The target is a Nudix hydrolase domain-containing protein from Hypocreales.

Target sequence: MASQSADGPPPRVGIGAIVSRPDGKVVVGKRLSPPGAGSLQMPGGHLEYGEDILNCAEREVLEETGLRVRGVKIVTVTNSVFEPEHLHYVTVITYCEVLEPDAEPRSLEPDKCESWTWMSWDELRALKGDSAPGEVLFHPVHKVLDQPLDLESLRPSV

Starting binder sequence: MRYPRTSADDLLELQVEVRQRYRRYRRGYPDDDYENDPELRELYEIFEIASRYYNYYRYNPDRDEFEGMSIDELYDFFRRRYRRRQ

Co-folded model of the target and the binder:
């Protein structure tokens, strides 16, 4: 159960999961609900009270895609304010490896995400182009690409 | 597979199932009453207990105190643990 502080609602903690397979492609899907409806996201959700960060990533990926993954490490943090919805998320971006390399993601929450596909980082950069954060890529995903990170190294060993 | 399957995998699946059930019940609830619904509180507590054991096995993979238990047996075990604390 969420509670509200005397100074208004607190920022929320989100978890984003970079789920990659050995060819370096990552799981992405089109959001269907606010905030950011229509933009391309990675699996993720709210960190629950008492929940470990990497375990949350593993749970959210399983819940949303059916993929079994192992959370390996925290990659970065993004800070997103969604003015129309009056929402503020600090999102911890994690790296997760698939446990079953031949498994394909399923849309297990189809009212929230249309489908999940595999994309390369180069494909995501091409989609990002000159767009504003949140315009094409969901705001946290856009902000990950803005950071000087070695994203190509985030992949399982063969 | 990089990691062998243990009771941690079953605990994670239980967390997903219970959280989804909690969210379904909550959507149909009047705002002012759902915080005190004993069934919703029980579901959330089972999620928290399962999460704590999952966190333990996440960092202690050689221990498997729940080996051989089904997800239904884990659910019943955690439900009884919660009810004893009430």
């Amino acid at each position: 159960m969420a509670s509200q502080s005397a100074d208004g609602p607190p920022p929320r903690v989100g978890i984003g999961a970079i789920v990659s397979r050995p060819d370096g492609k990552v799981v992405v899907g089109k959001r269907l609900s606010p905030p950011g409806a229509g933009s391309l996201q990675m699996p993720g959700g709210h960190l629950e009270y008492g929940e470990d960060i990497l375990n949350c990533a593993e749970r959210e990926v399983l819940e949303e895609t059916g993929l079994r993954v192992r959370g390996v490490k925290i990659v970065t943090v993004t800070n997103s304010v969604f003015e129309p919805e009056h929402l503020h998320y600090v999102t911890v971006i994690t790296y997760c490896e698939v446990l079953e390399p031949d498994a394909e993601p399923r849309s297990l929450e189809p009212d929230k995400c249309e489908s999940w596909t595999w994309m390369s980082w180069d494909e995501l950069r091409a989609l990002k182009g000159d767009s504003a954060p949140g315009e094409v890529l969901f705001h946290p995903v856009h902000k990950v690409l803005d950071q000087p990170l070695d994203l190509e190294s985030l992949r399982p060993s063969v | 597979m990089r990691y062998p399957r243990t009771s941690a995998d079953d605990l994670l699946e239980l967390q997903v199932e219970v959280r989804q059930r909690y969210r379904r019940y909550r959507r149909g609830y009047p705002d002012d009453d759902y915080e005190n619904d004993p069934e919703l509180r029980e579901l959330y507590e089972i999620f928290e207990i399962a999460s704590r054991y999952y966190n333990y096995y996440r960092y202690n993979p050689d221990r498997d105190e729940f080996e051989g238990m089904s997800i239904d047996e884990l659910y019943d075990f955690f439900r009884r643990r919660y009810r004893r604390r009430q």

All structures and binding changes below are a model's predictions rather than measurements.

## Design 1

The binder received Arg2→Gln, Tyr3→Glu and Arg19→Leu. Arg2 had no lasting contact, Tyr3 lay against target Leu99, and Arg19, in the first helix, formed salt bridges with target Glu48, Glu60 and Glu63. Once these edits were in, predicted affinity was far lower, and no reliable binding mode emerged. Leucine cannot pair with acids, a likely cause, though the edits were not tested separately.

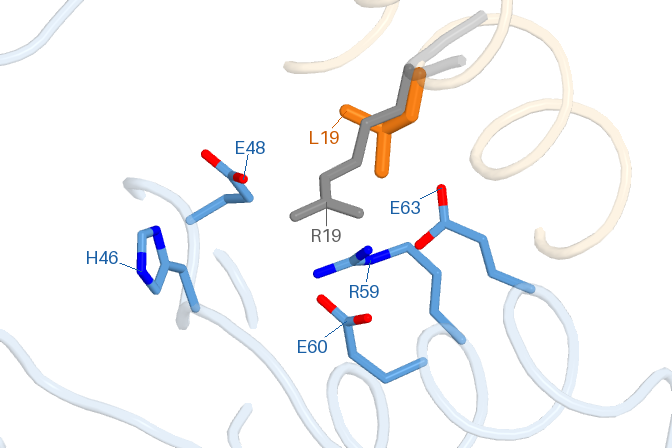
Arg19→Leu overlaid on the earlier pose, with the old side chain gray, the new orange, and target residues including Glu48, Glu60 and Glu63 blue. Only one of the repeated predictions is pictured each time, with dashes for its possible hydrogen bonds; only those that persist from model to model count as bonds in the text.

## Design 2

Tyr3→Arg came with Tyr54→Arg in the second helix, where the tyrosine touched target Asn55 and hydrogen-bonded to target Glu58. The changes sharply decreased predicted affinity and left the binder's placement uncertain. Losing either ring may have removed useful packing.

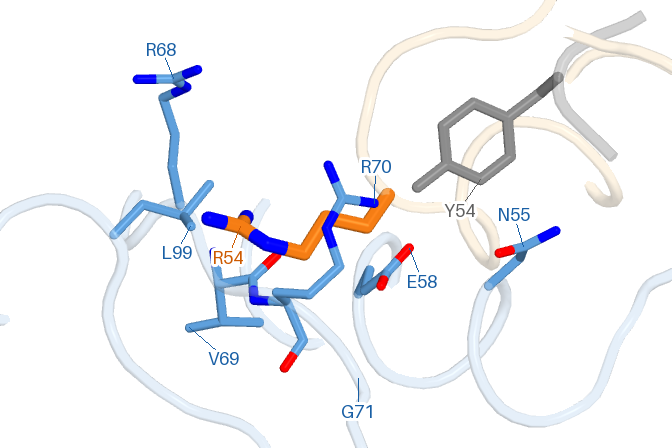
Tyr54→Arg overlaid on the earlier pose, near target Asn55, Glu58 and Arg70.

## Design 3

Gln20→Arg altered a residue resting against target Glu63, and Asn55→Gln one hydrogen-bonded to the target's own Asn55. After these edits, the binder was predicted to bind tighter and became the current lead. Arg20 hydrogen-bonded to the backbone of target Glu63, while Gln55 reached target Asp52. Longer reach may have helped at either site.

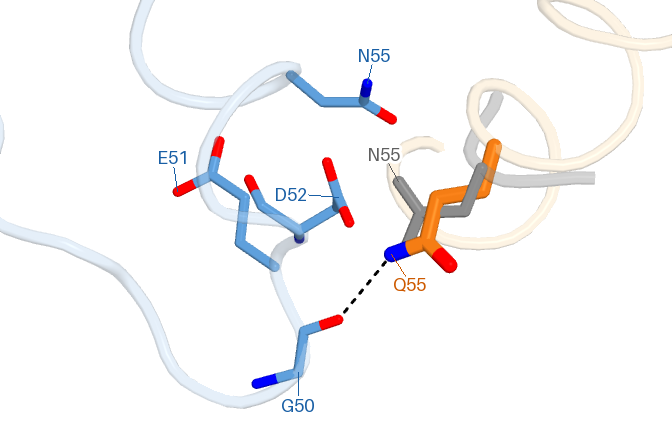
Asn55→Gln beside target Asp52 and Asn55.

## Design 4

Arg23→Tyr replaced a salt-bridge partner of target Glu63 and Glu109, and Gln55→Lys the residue against target Asp52. The variant was predicted to bind worse than the current lead. Tyr23 only grazed target Glu48, and Lys55 formed no salt bridge with Asp52, so the lost charge pairs apparently went uncompensated.

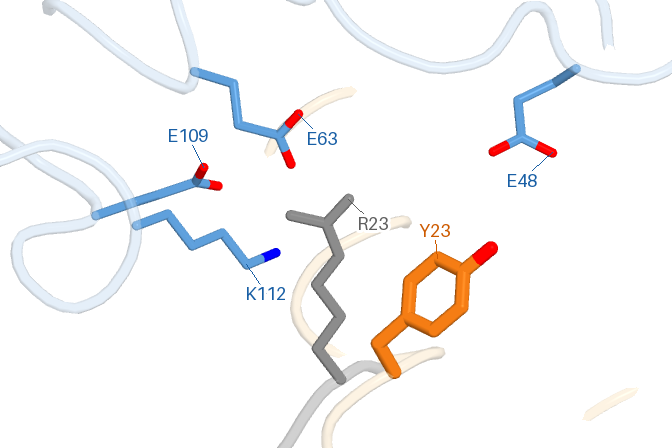
Arg23→Tyr near target Glu48, Glu63, Glu109 and Lys112.

## Design 5

Leu12→Glu changed a first-helix residue nestled against target Glu58, Arg59 and Leu62, while Gln55→Asn restored the starting residue. The modelled binder held the target far less firmly and found no dependable position. Since the starting binder had accommodated Asn55, the likelier problem was an acid placed beside the target's Leu62 and Glu58.

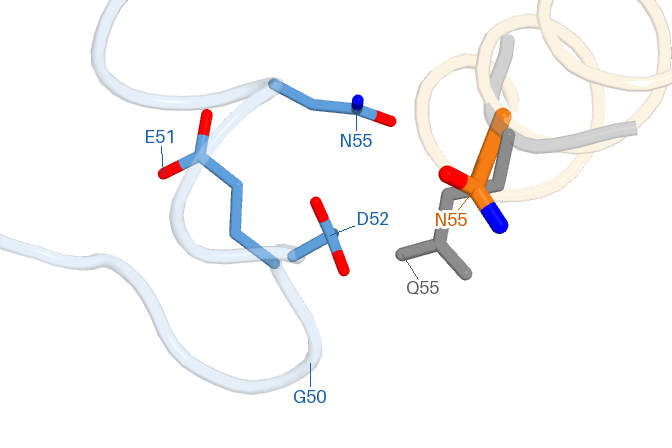
Gln55→Asn overlaid on the earlier pose, near target Asp52 and Asn55.

## Design 6

The edits were Arg2→Lys, Phe47→Ile and Arg58→Gln. Phe47 lay against target Glu48 and Arg59; Arg58 formed a salt bridge with target Glu58 and a hydrogen bond to the backbone of target Gly71. Predicted affinity fell steeply, and the complex could not be modelled with confidence. Losing the broad ring, the charge or both could explain this.

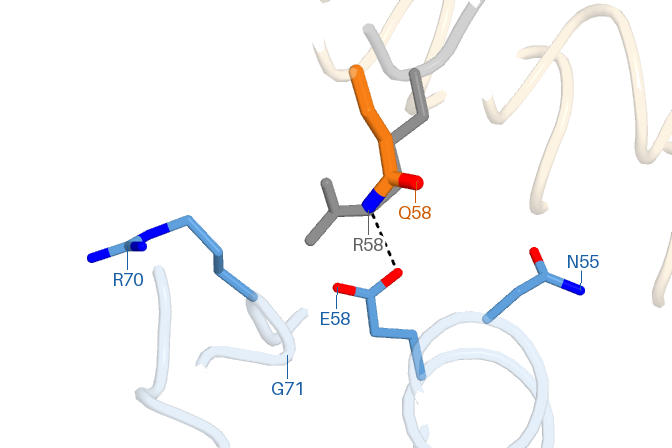
Arg58→Gln near target Glu58, Arg70 and Gly71.

## Design 7

Glu13→Lys reversed a charge paired with target Arg68. Alongside it, Arg19→Asn changed the partner of the target's glutamate cluster, and Tyr54→Trp enlarged the ring on target Asn55. The changes greatly decreased predicted affinity, leaving no credible binding mode. Forfeiting salt bridges at both 13 and 19 may have been enough, so tryptophan's effect remained unknown.

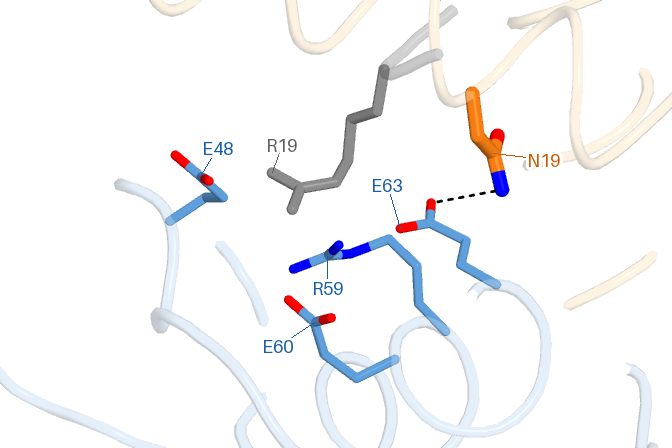
Arg19→Asn near target Glu48, Arg59, Glu60 and Glu63.

## Design 8

Arg5→Tyr removed a positive charge near target Arg68, and Arg58→Lys changed the partner of target Glu58. Afterwards, the binder was predicted to bind about as before, and the current lead stayed. Tyr5 made no lasting contact. Lys58 kept the salt bridge and hydrogen-bonded to target Asn55, suggesting that either basic residue could serve here.

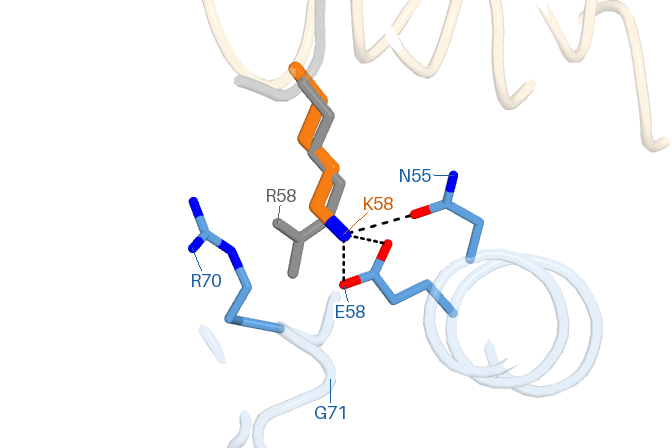
Arg58→Lys beside target Asn55, Glu58 and Arg70.

## Design 9

Glu48→Gln and Ser51→Met altered the binder's second helix, where Glu48 touched target Tyr49 and Ser51 just brushed target Glu51. The variant was predicted to bind better and became the current lead. Gln48 hydrogen-bonded to the Tyr49 backbone, Met51 lay across target Gly50 and Glu51, and Gln55 gained a hydrogen bond to the backbone of target Asp52. Shedding a negative charge and adding packing both plausibly suited this acidic loop.

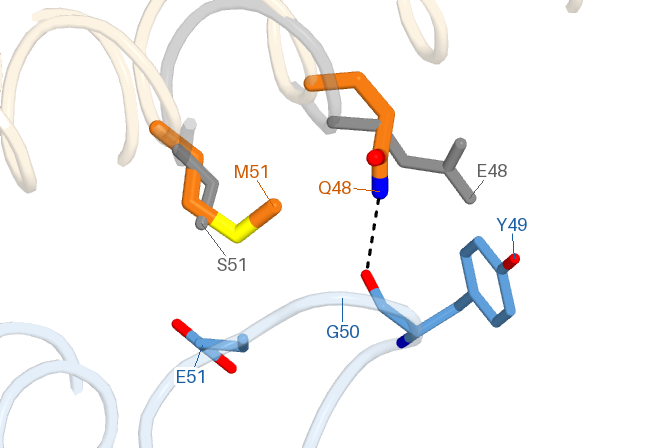
Ser51→Met and Glu48→Gln beside target Tyr49, Gly50 and Glu51.

## Design 10

Val16→Met lengthened a side chain against target Leu62 and Glu63, and Arg23→His changed the partner of target Glu63 and Glu109. The modelled binder held the target much less firmly. Met16 kept the same neighbours, but His23 made no lasting contact and Arg20 lost its backbone hydrogen bond. Histidine, shorter and mostly neutral, probably could not replace arginine; methionine may also have crowded the site.

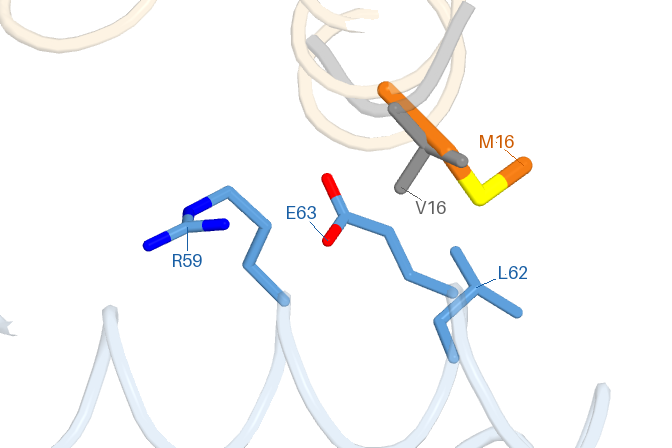
Val16→Met beside target Arg59, Leu62 and Glu63.

## Design 11

Arg19→Met removed the charge facing the target's glutamate cluster, and Tyr44→Phe took the hydroxyl from a ring that grazed target Tyr49. Predicted affinity was far lower. The binder shifted, with Met19 touching only target Glu63 and Phe44 making glancing contacts. Arg23 picked up target Glu60, but apparently could not make up for the missing salt bridges.

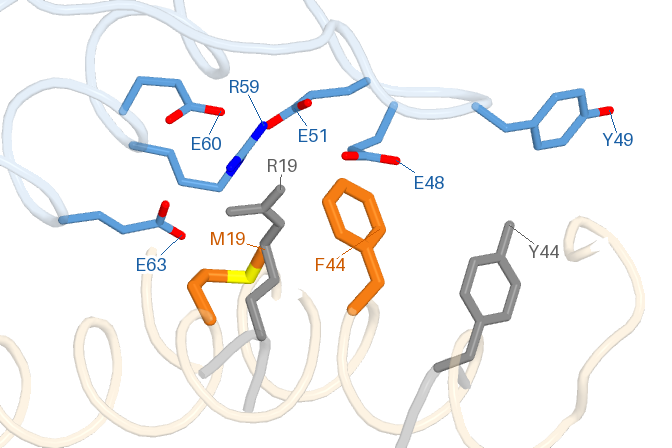
Arg19→Met and Tyr44→Phe near target Glu48, Tyr49, Glu60 and Glu63.

## Design 12

Arg5→Gln neutralized the charge near target Arg68, again with Tyr44→Phe beside target Tyr49. The changes markedly decreased predicted affinity. Gln5 hydrogen-bonded to Arg68, while Phe44 drifted out of contact and Gln55 lost its bond to the backbone of target Asp52. These small differences do not readily explain so large a drop.

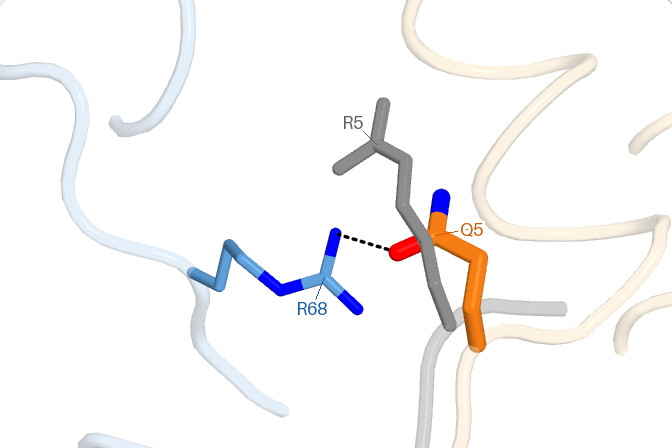
Arg5→Gln beside target Arg68.

## Design 13

Arg5→Trp, near target Arg68, was paired with Val16→Met, against target Leu62 and Glu63. The binder was then predicted to bind far more loosely, with no trustworthy placement. Together with design 10, this hinted that position 16 preferred a compact side chain, although methionine was never tried alone.

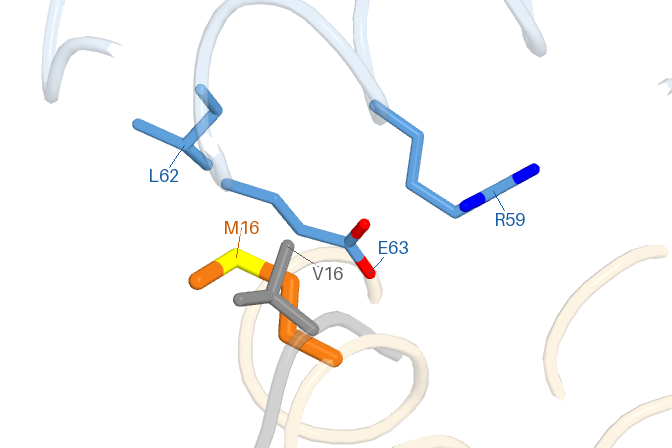
Val16→Met near target Arg59, Leu62 and Glu63.

## Design 14

Arg19→Gln changed the residue facing the target's glutamates, and Gln55→Asn shortened the one bonded to the backbone of target Asp52. The variant was predicted to bind much worse, and its position was unresolved. Like leucine, asparagine and methionine, glutamine lacks the charge that position 19 seemed to need.

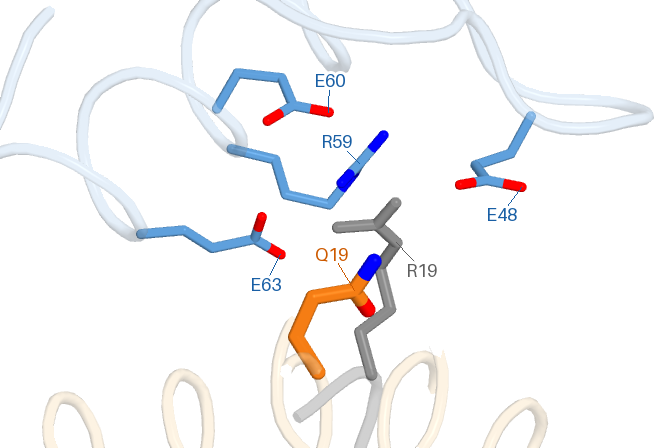
Arg19→Gln near target Glu48, Arg59, Glu60 and Glu63.

## Design 15

Arg5→Trp, Tyr44→Val and Gln55→His changed the residues near target Arg68, Tyr49 and Asp52, respectively. The modelled binder held the target far less firmly, without a convincing binding mode. Histidine may have missed glutamine's backbone hydrogen bond, but positions 5 and 44 had also been changed in other poorly faring designs.

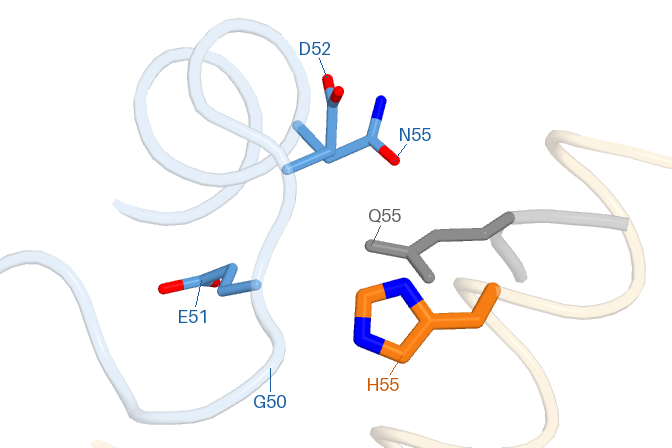
Gln55→His overlaid on the earlier pose, near target Gly50, Asp52 and Asn55.

## Design 16

Gly28→Gln and Phe78→Met changed first- and third-helix residues with no lasting target contact. Tyr54→Phe removed the hydroxyl bonded to target Glu58. Predicted affinity was higher, and this became the current lead. Phe54 still lay against target Asn55, so the hydroxyl appeared dispensable. Tyr3 gained contact with target Arg70, while Arg58 lost its bond to target Gly71. The contacts do not clearly explain the gain; replacing glycine may have steadied the first helix.

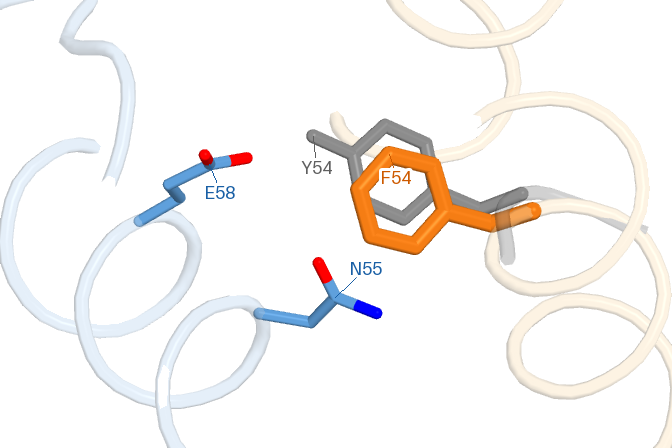
Tyr54→Phe beside target Asn55 and Glu58.

## Design 17

Leu12→Ile, Glu13→Lys and Phe47→Leu changed the residues touching target Glu58, Arg59 and Leu62, target Arg68, and target Glu48 and Arg59, respectively. The changes sharply decreased predicted affinity. Ile12 lost Arg59 and Leu62, Lys13 faced Arg68 with a like charge, and Leu47 fell out of contact. Arg19 also gave up target Glu60 and Glu63 for Glu51. Poorer packing and repulsion probably combined.

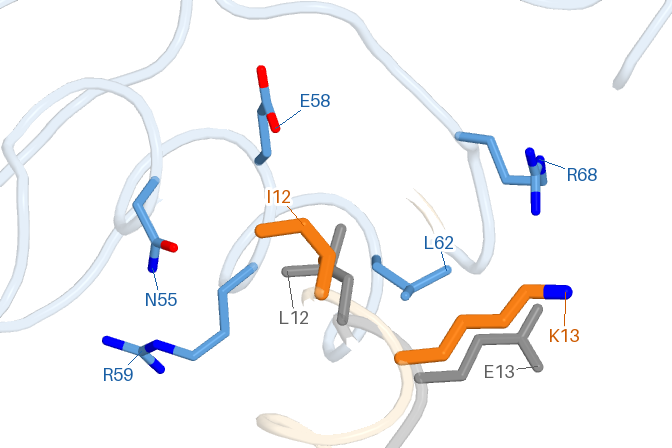
Leu12→Ile and Glu13→Lys near target Glu58, Arg59, Leu62 and Arg68.

## What the target wants

Design 16 was the best overall, predicted to bind far better than the starting binder. It carried Gln20→Arg, Gly28→Gln, Glu48→Gln, Ser51→Met, Tyr54→Phe, Asn55→Gln and Phe78→Met.

Final binder sequence: MRYPRTSADDLLELQVEVRRRYRRYRRQYPDDDYENDPELRELYEIFQIAMRYFQYYRYNPDRDEFEGMSIDELYDFMRRRYRRRQ

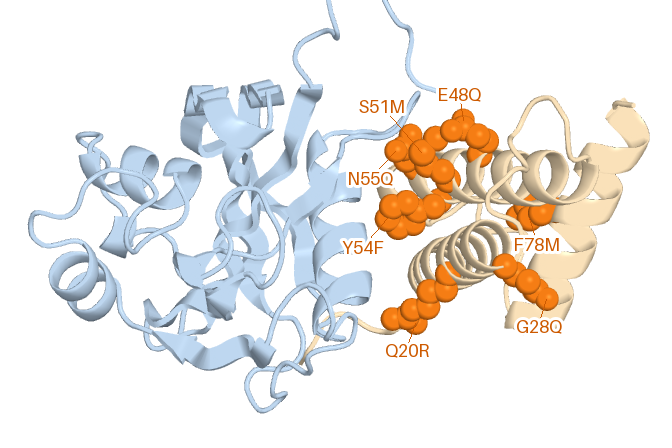
The final complex, with the target pale blue, the binder pale orange and the changed side chains as orange spheres.

Because edits always came in groups, individual preferences are inferred. On the binder's first helix, the predictions favor arginine at 19, 20 and 23, facing the acidic surface around target Glu63, and acids at 9 and 13 to pair with target Arg68. Leu12 and a compact Val16 suit the patch around target Leu62.

On the second helix, they favor aromatic rings at 47 and 54, against target Arg59 and Asn55, and arginine or lysine at 58 for target Glu58. Along the target loop from Tyr49 to Asp52, they favor neutral side chains: glutamine at 48 and 55 for backbone hydrogen bonds, and methionine at 51 for packing.

The predictions argue against removing the positive charge at 19 or 23, reversing the charge at 13, placing an acid at 12, lengthening 16 or trading the ring at 47 for an aliphatic chain. They also favor keeping Tyr3 and Tyr44, though the contacts leave the importance of Tyr44 unexplained.